User: The target is a helix-turn-helix protein from Bacillota: MYCYPRLRDLREDQDMTQAEVGCLLGTTQQQYYKYEKGIQEIPAHHLIVLADYYHVTVDYLLGRDTKNL

The starting antibody Fv, numbered sequentially along each chain, is: VH: EVQLVESGGGLVKPGGSLKLSCAASGFSFSDFLMSWVRQTPEKRLEWVATILRSPTKKYYPDSVKGRFTISRDNAKNSLYLQMSSLRSEDTAMYYCARGGDDDSDGGYTFYWGQGTSVTVSS VL: EIVLTQSPALMAASPGEKVTITCSVSLSVSTYTLFWYQQKSETSPKPWIYGASNLASGVPVRFSGSGSGTSYSLTISSMEAEDAATYYCQQLELFQMTFGGGTKLEIK

In silico complex, binder last:
Amino acid sequence: MYCYPRLRDLREDQDMTQAEVGCLLGTTQQQYYKYEKGIQEIPAHHLIVLADYYHVTVDYLLGRDTKNL
Amino acid sequence: EVQLVESGGGLVKPGGSLKLSCAASGFSFSDFLMSWVRQTPEKRLEWVATILRSPTKKYYPDSVKGRFTISRDNAKNSLYLQMSSLRSEDTAMYYCARGGDDDSDGGYTFYWGQGTSVTVSS
Amino acid sequence: EIVLTQSPALMAASPGEKVTITCSVSLSVSTYTLFWYQQKSETSPKPWIYGASNLASGVPVRFSGSGSGTSYSLTISSMEAEDAATYYCQQLELFQMTFGGGTKLEIK
Repeated sequence: MYCYPRLRDLREDQDMTQAEVGCLLGTTQQQYYKYEKGIQEIPAHHLIVLADYYHVTVDYLLGRDTKNL
Repeated sequence: EVQLVESGGGLVKPGGSLKLSCAASGFSFSDFLMSWVRQTPEKRLEWVATILRSPTKKYYPDSVKGRFTISRDNAKNSLYLQMSSLRSEDTAMYYCARGGDDDSDGGYTFYWGQGTSVTVSS
Repeated sequence: EIVLTQSPALMAASPGEKVTITCSVSLSVSTYTLFWYQQKSETSPKPWIYGASNLASGVPVRFSGSGSGTSYSLTISSMEAEDAATYYCQQLELFQMTFGGGTKLEIK
């Protein structure tokens, strides 16, 4: 349903489990799995936490930072 | 059965050093984040350090940053806390804690060991 | 930056009484990040309630948890002698654990 292609890449680049990212966000591994697979929409406050943690922009997380706007 | 057994506590003078160990069994140690938490004589619980399954990812509160180092040896199922420049306020019972199992308990409930006592006194 | 304030710090209850312990959080948090631990004398804290309202394994059904945002509570519907303990709330955010000061519950 949703497409968040950078979530998996960033997590794997940091050598983190889905459970560890869930812990970072204050949610379950199963809930984070749903974000990563696009089964459920990720809320903005979780995007902000991930952007800050990975030192990237929210646009990068959403795959928007390569757009010519 | 999850088991966490801490050791290495003792009496040490201010400015001294200790290394705490935690032997883990009953679960796949390398799959879990691990923490140290301490309980002061006043019964306050204080977070001390967290290490992710990747041993280079470590987090500390300001109160211990620069003085304490968390580490793990996944091959030995062991967690460590190297403490240096110890102060009287570091006197506490130190607990090893495993992060929650996301398969069955719905979150990040930590499972605590029995603790090892550290006393910093002249 | 998040501060957890438990109330009361100390209380006593007779067998059969309803007990409510509160945990106030300085900023609104997700219920998933709020936990309760029970600690009896000379033992380590035990997981008691996770995600604000879910009982940990082996916890009697007379316990319940509730709350959202900045206000959370642990309730015992009918006090039993074995429930005498210290209860701590905890918040987990960004791999950092923050604890309340504890509520010591005694049996009358």

Reply: Every structure and every effect on binding here is a computational prediction rather than a measurement.

User: Light-chain E93 has no steady contact with the target. Is binding enhanced by the E93→Y variant?

Reply: Yes, predicted binding is enhanced. Y93 rests against target L25, and heavy-chain S104 gains a backbone hydrogen bond to target Q30. An aromatic ring probably suits that leucine better than a carboxylate does. This variant becomes the running best.

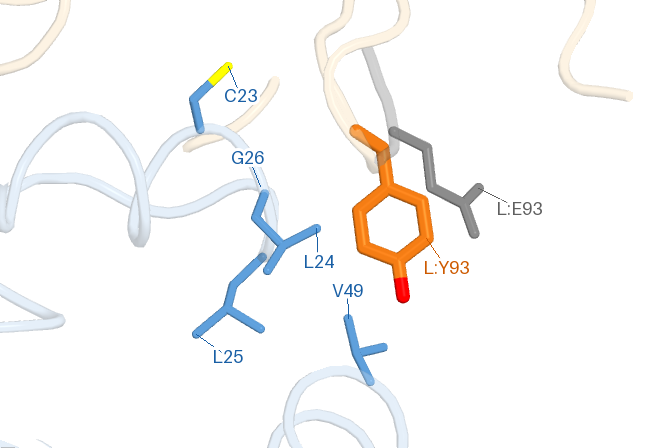
Light-chain E93→Y near target L24, L25 and G26, with the old side chain gray, the new one orange and target residues blue. Throughout, dashed lines are the polar contacts of just the one model drawn; the text counts only contacts that most of the models share.

User: Heavy-chain L33 touches target E20 and C23. Is binding lower or higher after L33→V?

Reply: Lower, as modelled. Valine keeps the contact with target E20 but loses C23, probably because it is too short to span both. L33 stays.

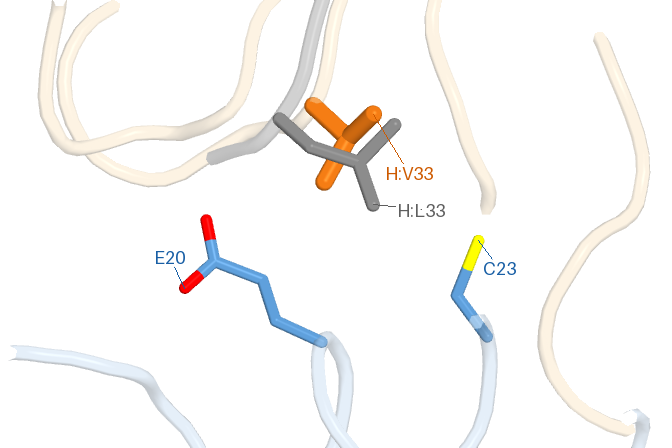
Heavy-chain L33→V beside target E20 and C23.

User: Light-chain L94 touches target V49 and shares a backbone hydrogen bond with target L24. Good or bad for binding: L94→V?

Reply: Bad, by prediction. Valine keeps the backbone bond but leans on target L24 instead of V49. Heavy-chain L33 also loses target E20, and heavy-chain S104 its bond to Q30. Leucine's reach seems useful, and it is retained.

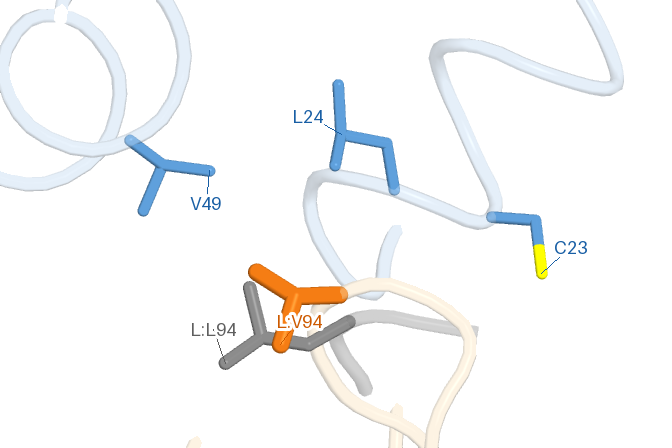
Light-chain L94→V with target C23, L24 and V49.

User: Light-chain Y32 touches target T27 and T28, while light-chain F95 touches E20, C23, L24 and Y53. True or false: Y32→D with F95→L weakens binding.

Reply: False, it is predicted to strengthen. D32 keeps both threonine contacts and hydrogen-bonds to target T27. L95 gives up target E20 but adds a backbone bond with C23. Light-chain T33 now touches target T27 and bonds to the G26 backbone, while heavy-chain S104 loses its bond to target Q30. Smaller side chains may let the loops settle closer, though neither substitution can be credited alone. Both join the running best.

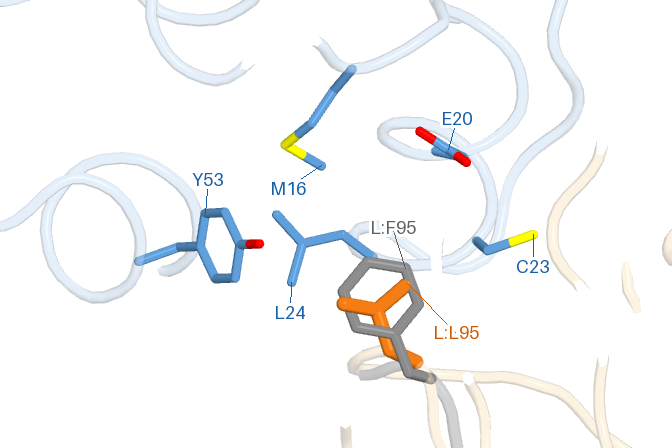
Light-chain F95→L among target M16, E20, C23, L24 and Y53.

User: Light-chain T33 touches target G26 and T27 and bonds to the G26 backbone. Does T33→S enhance binding?

Reply: Yes, computed binding is enhanced, and S33 is carried forward. Serine still touches target G26 but lacks the hydrogen bond, so the contacts do not explain the gain.

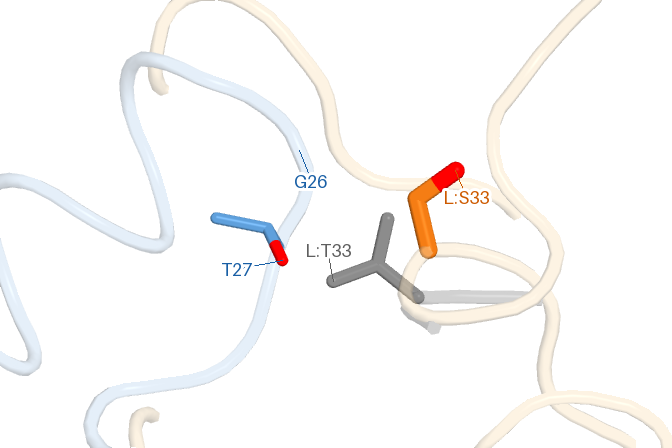
Light-chain T33→S beside target G26 and T27.

User: Heavy-chain R53 lies against target D15, T17 and E20, with a backbone hydrogen bond to E20. Is binding lower or higher after R53→K?

Reply: Lower in the prediction, although lysine keeps those contacts and makes a salt bridge with target D15. The contacts offer no clear reason, but positive charge alone seems insufficient. R53 stays.

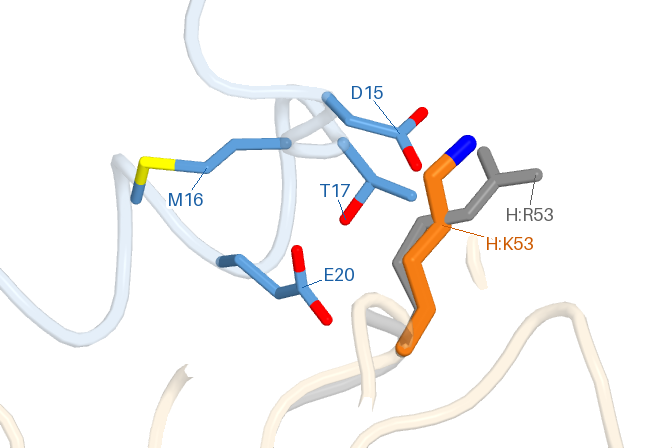
Heavy-chain R53→K with target D15, M16, T17 and E20.

User: Heavy-chain T56, unlike R53, has no lasting target contact. Good or bad for binding: R53→K together with T56→S?

Reply: Very bad, as modelled. The binder shifts, and K53 forms a salt bridge with target E12 while sitting near the like charge of R8. S56 remains unengaged, and heavy-chain Y108 loses target C23. The displacement and repulsion may account for the drop. Neither substitution is kept.

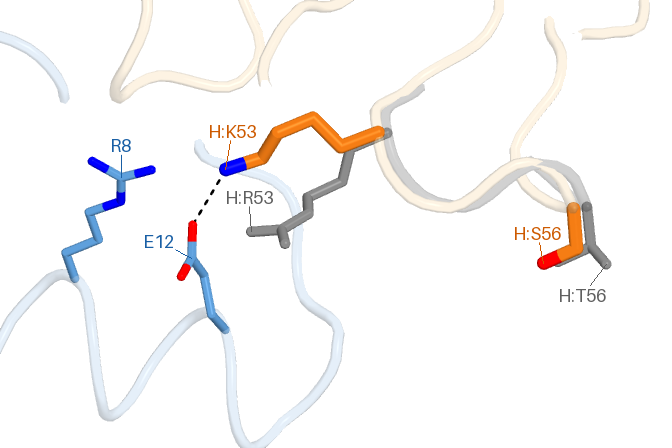
Heavy-chain R53→K and T56→S with target R8 and E12, the old binder laid onto the new pose.

User: Light-chain L94 still touches target V49 and bonds to the L24 backbone. True or false: L94→F makes a weaker binder.

Reply: True, it is predicted to be far weaker. Phenylalanine preserves both interactions and also presses against target L24. The ring may be too bulky or rigid for this spot, so L94 remains.

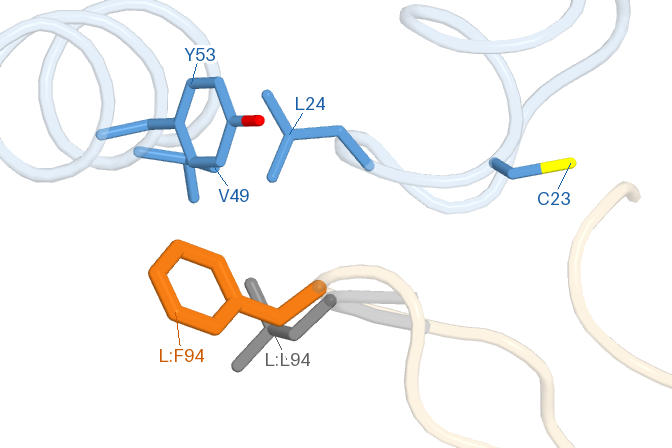
Light-chain L94→F among target C23, L24, V49 and Y53.

User: Light-chain D32 hydrogen-bonds to target T27 and touches T27 and T28. Is binding enhanced by D32→S?

Reply: No, predicted binding is diminished. Serine touches only target T27, without the hydrogen bond. Aspartate's longer reach probably places an acceptor better, and the running best keeps it.

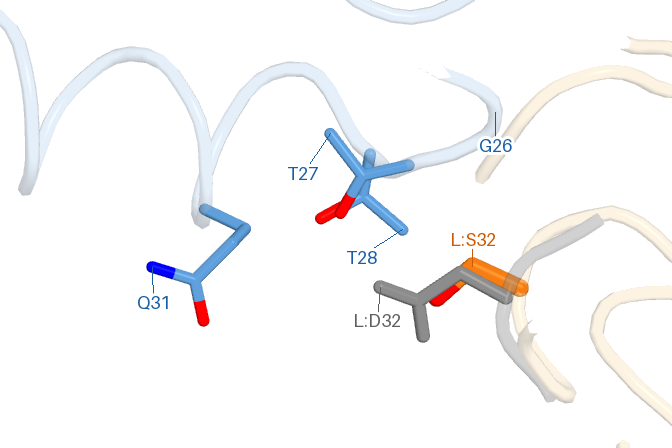
Light-chain D32→S near target G26, T27, T28 and Q31.

User: Heavy-chain L33 touches target E20 and C23, and heavy-chain L52 touches M16 and E20. Is binding lower or higher after L33→F with L52→Y?

Reply: Much lower, by prediction. Both rings keep those contacts, and Y52 bonds to the backbone of target E20, but light-chain L95 loses target Y53. The combined bulk may crowd the interface. Both leucines stay.

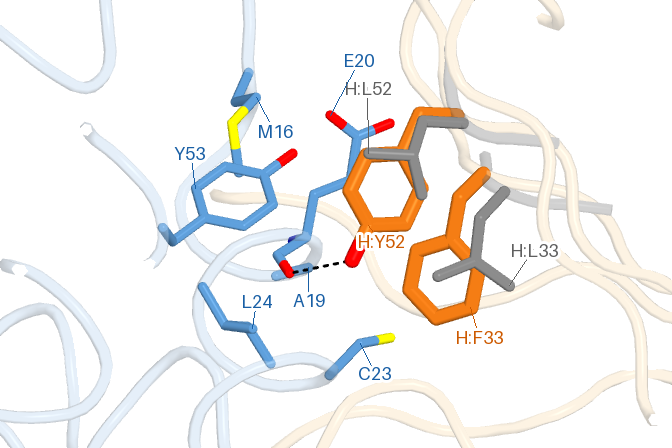
Heavy-chain L33→F and L52→Y with target M16, E20, C23 and Y53.

User: Heavy-chain S28 has no steady contact, heavy-chain Y108 touches target G22, C23 and T28, and light-chain L92 touches target C23. Good or bad for binding: S28→T, Y108→D and L92→I together?

Reply: Good, as computed. Heavy-chain T28 stays unengaged, and I92 keeps target C23. D108 touches target T28 and bonds to the Q29 backbone. Heavy-chain D102 now meets target T17 and Q18, bonding to the Q18 backbone. Its loop may have settled more favorably, but no substitution is isolated. All three enter the running best.

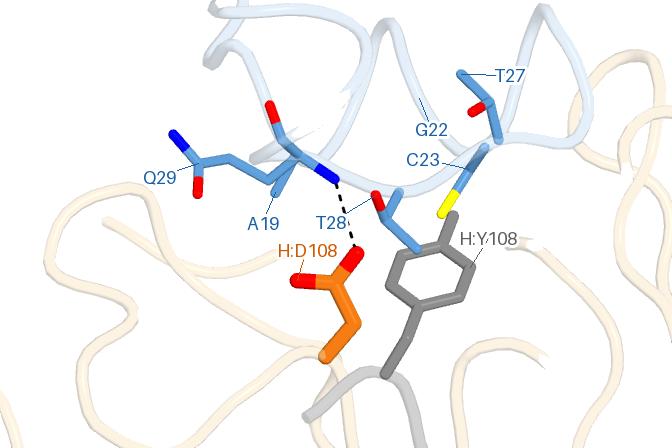
Heavy-chain Y108→D near target G22, C23, T28 and Q29.

User: Heavy-chain D102 touches target T17 and Q18 and bonds to the backbones of Q18 and A19. Does D102→I enhance binding?

Reply: No, modelled binding is diminished. Isoleucine only grazes target Q29, although heavy-chain Y59 gains packing against target Y53. Aspartate probably caps exposed backbone NH groups at the start of a target helix, which a hydrocarbon side chain cannot do. D102 stays.

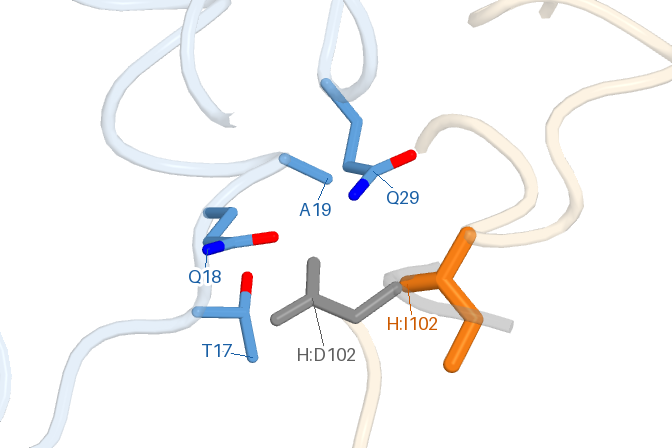
Heavy-chain D102→I with target T17, Q18, A19 and Q29.

User: Light-chain L94 now shares backbone bonds with target C23 and L24 and touches V49. Is binding lower or higher after L94→G?

Reply: Far lower in the prediction, with no reliable placement from which to read contacts. Glycine removes the nonpolar side chain and may loosen the loop that supplies those bonds. L94 is retained.

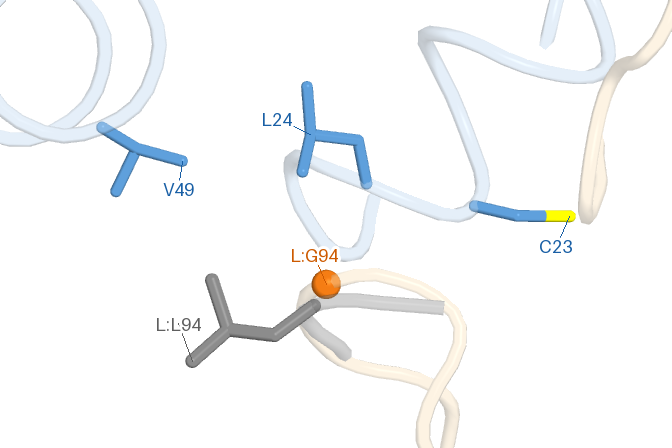
Light-chain L94→G laid onto the earlier design's pose, with target C23, L24 and V49.

User: Heavy-chain L52 touches target M16 and E20, heavy-chain S104 brushes Q29 and Q30, and light-chain D32 engages T27 and T28. True or false: L52→T, S104→I and D32→A together weaken binding.

Reply: True, predicted binding is much weaker, and the pose is uncertain. Losing both leucine's packing and aspartate's hydrogen bond is a plausible cause, but the three effects cannot be separated. The running best is unchanged.

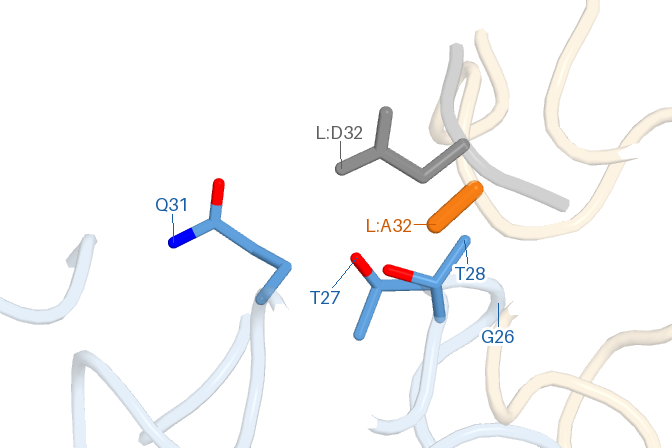
Light-chain D32→A laid onto the earlier design's pose, with target G26, T27, T28 and Q31.

User: Heavy-chain L33 touches target E20 and C23, light-chain D32 engages T27 and T28, and light-chain Y93 touches L25. Is binding enhanced by combining L33→A, D32→H and Y93→Q?

Reply: No, it is predicted to be greatly diminished, and no dependable pose emerges. Altering three contact points at once may remove too much support. None is carried forward.

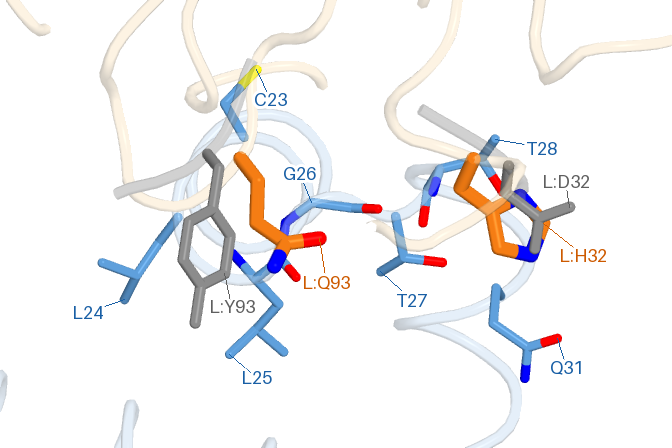
Light-chain D32→H and Y93→Q laid onto the earlier design's pose, near target L25, T27 and T28.

User: Heavy-chain S54 skims target Q14 and D15, while heavy-chain K57 bonds to Q14 and lies against Q14 and M16. Is binding lower or higher after S54→H with K57→Q?

Reply: Lower, as computed. H54 rests on target D15, and Q57 hydrogen-bonds to target Q14 and Y53, but lysine's packing is gone. That loss may outweigh the added bond, or histidine may fit poorly. Neither is kept.

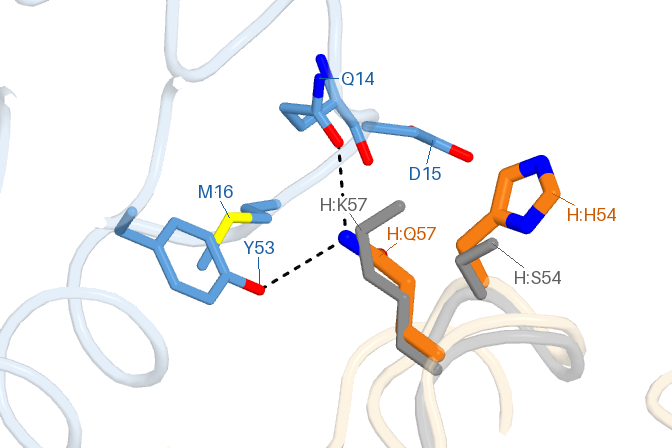
Heavy-chain S54→H and K57→Q with target Q14, D15, M16 and Y53.

User: Take heavy-chain S54 alone, with its faint contact to target Q14 and D15. Good or bad for binding: S54→G?

Reply: Bad, by prediction. Glycine just brushes target D15. So small a contact change explains little, though added loop flexibility could matter. S54 stays.

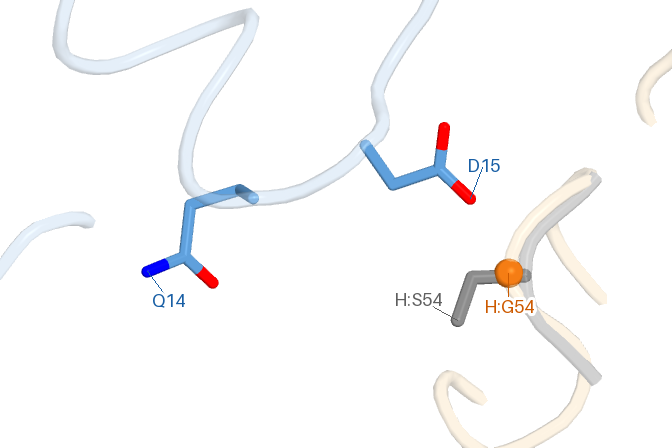
Heavy-chain S54→G beside target Q14 and D15.

User: Light-chain L94 touches target V49 and bonds to the C23 and L24 backbones. True or false: L94→Y makes a weaker binder.

Reply: True, modelled binding is far weaker. Tyrosine keeps those interactions and adds packing against target L24. Light-chain Y93 gains target V49, and heavy-chain D102 trades target T17 for Q29. Since valine, glycine and phenylalanine also fall short, this site seems to need leucine's size and shape. L94 stays.

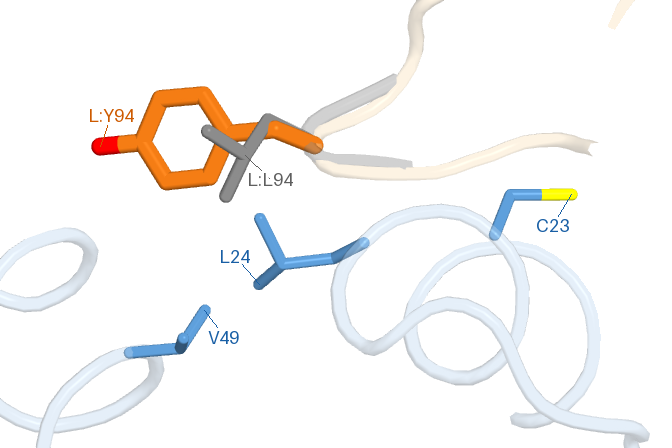
Light-chain L94→Y with target C23, L24 and V49.

User: Which design is best overall?

Reply: It carries heavy-chain S28→T and Y108→D with light-chain Y32→D, T33→S, L92→I, E93→Y and F95→L. It is predicted to bind far better than the start, with a confidently modelled interface. Its sequence is: VH: EVQLVESGGGLVKPGGSLKLSCAASGFTFSDFLMSWVRQTPEKRLEWVATILRSPTKKYYPDSVKGRFTISRDNAKNSLYLQMSSLRSEDTAMYYCARGGDDDSDGGDTFYWGQGTSVTVSS VL: EIVLTQSPALMAASPGEKVTITCSVSLSVSTDSLFWYQQKSETSPKPWIYGASNLASGVPVRFSGSGSGTSYSLTISSMEAEDAATYYCQQIYLLQMTFGGGTKLEIK

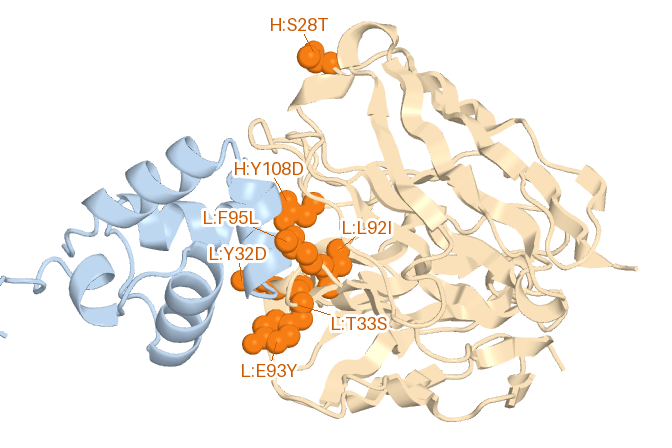
The whole final complex, with the target pale blue, the binder pale orange and side chains that differ from the start as orange spheres.

User: What does this target want from a binder?

Reply: The predictions favor medium-sized aliphatic side chains over the patch formed by target M16, E20, C23, L24, V49 and Y53. Heavy-chain L33 and L52 and light-chain I92, L94 and L95 supply them, and the last two add backbone hydrogen bonds. Beside them, light-chain Y93 covers target L25.

Around that core, they favor specific polar partners. Aspartate suits light-chain 32 against target T27, heavy-chain 102 against the target backbone at Q18 and A19, and possibly heavy-chain 108 at Q29. A small serine suits light-chain 33 by target G26. Heavy-chain R53 and K57 lay long basic side chains along target Q14 to T17, with R53 salt-bridging D15, while heavy-chain Y59 hydrogen-bonds to target Y53.

They argue against shortening the core leucines, placing rings at light-chain 94 or at heavy-chain 33 and 52 together, and putting glycine at light-chain 94 or heavy-chain 54. They also disfavor lysine at heavy-chain 53 and giving up the hydrogen bonds of light-chain D32 or heavy-chain D102.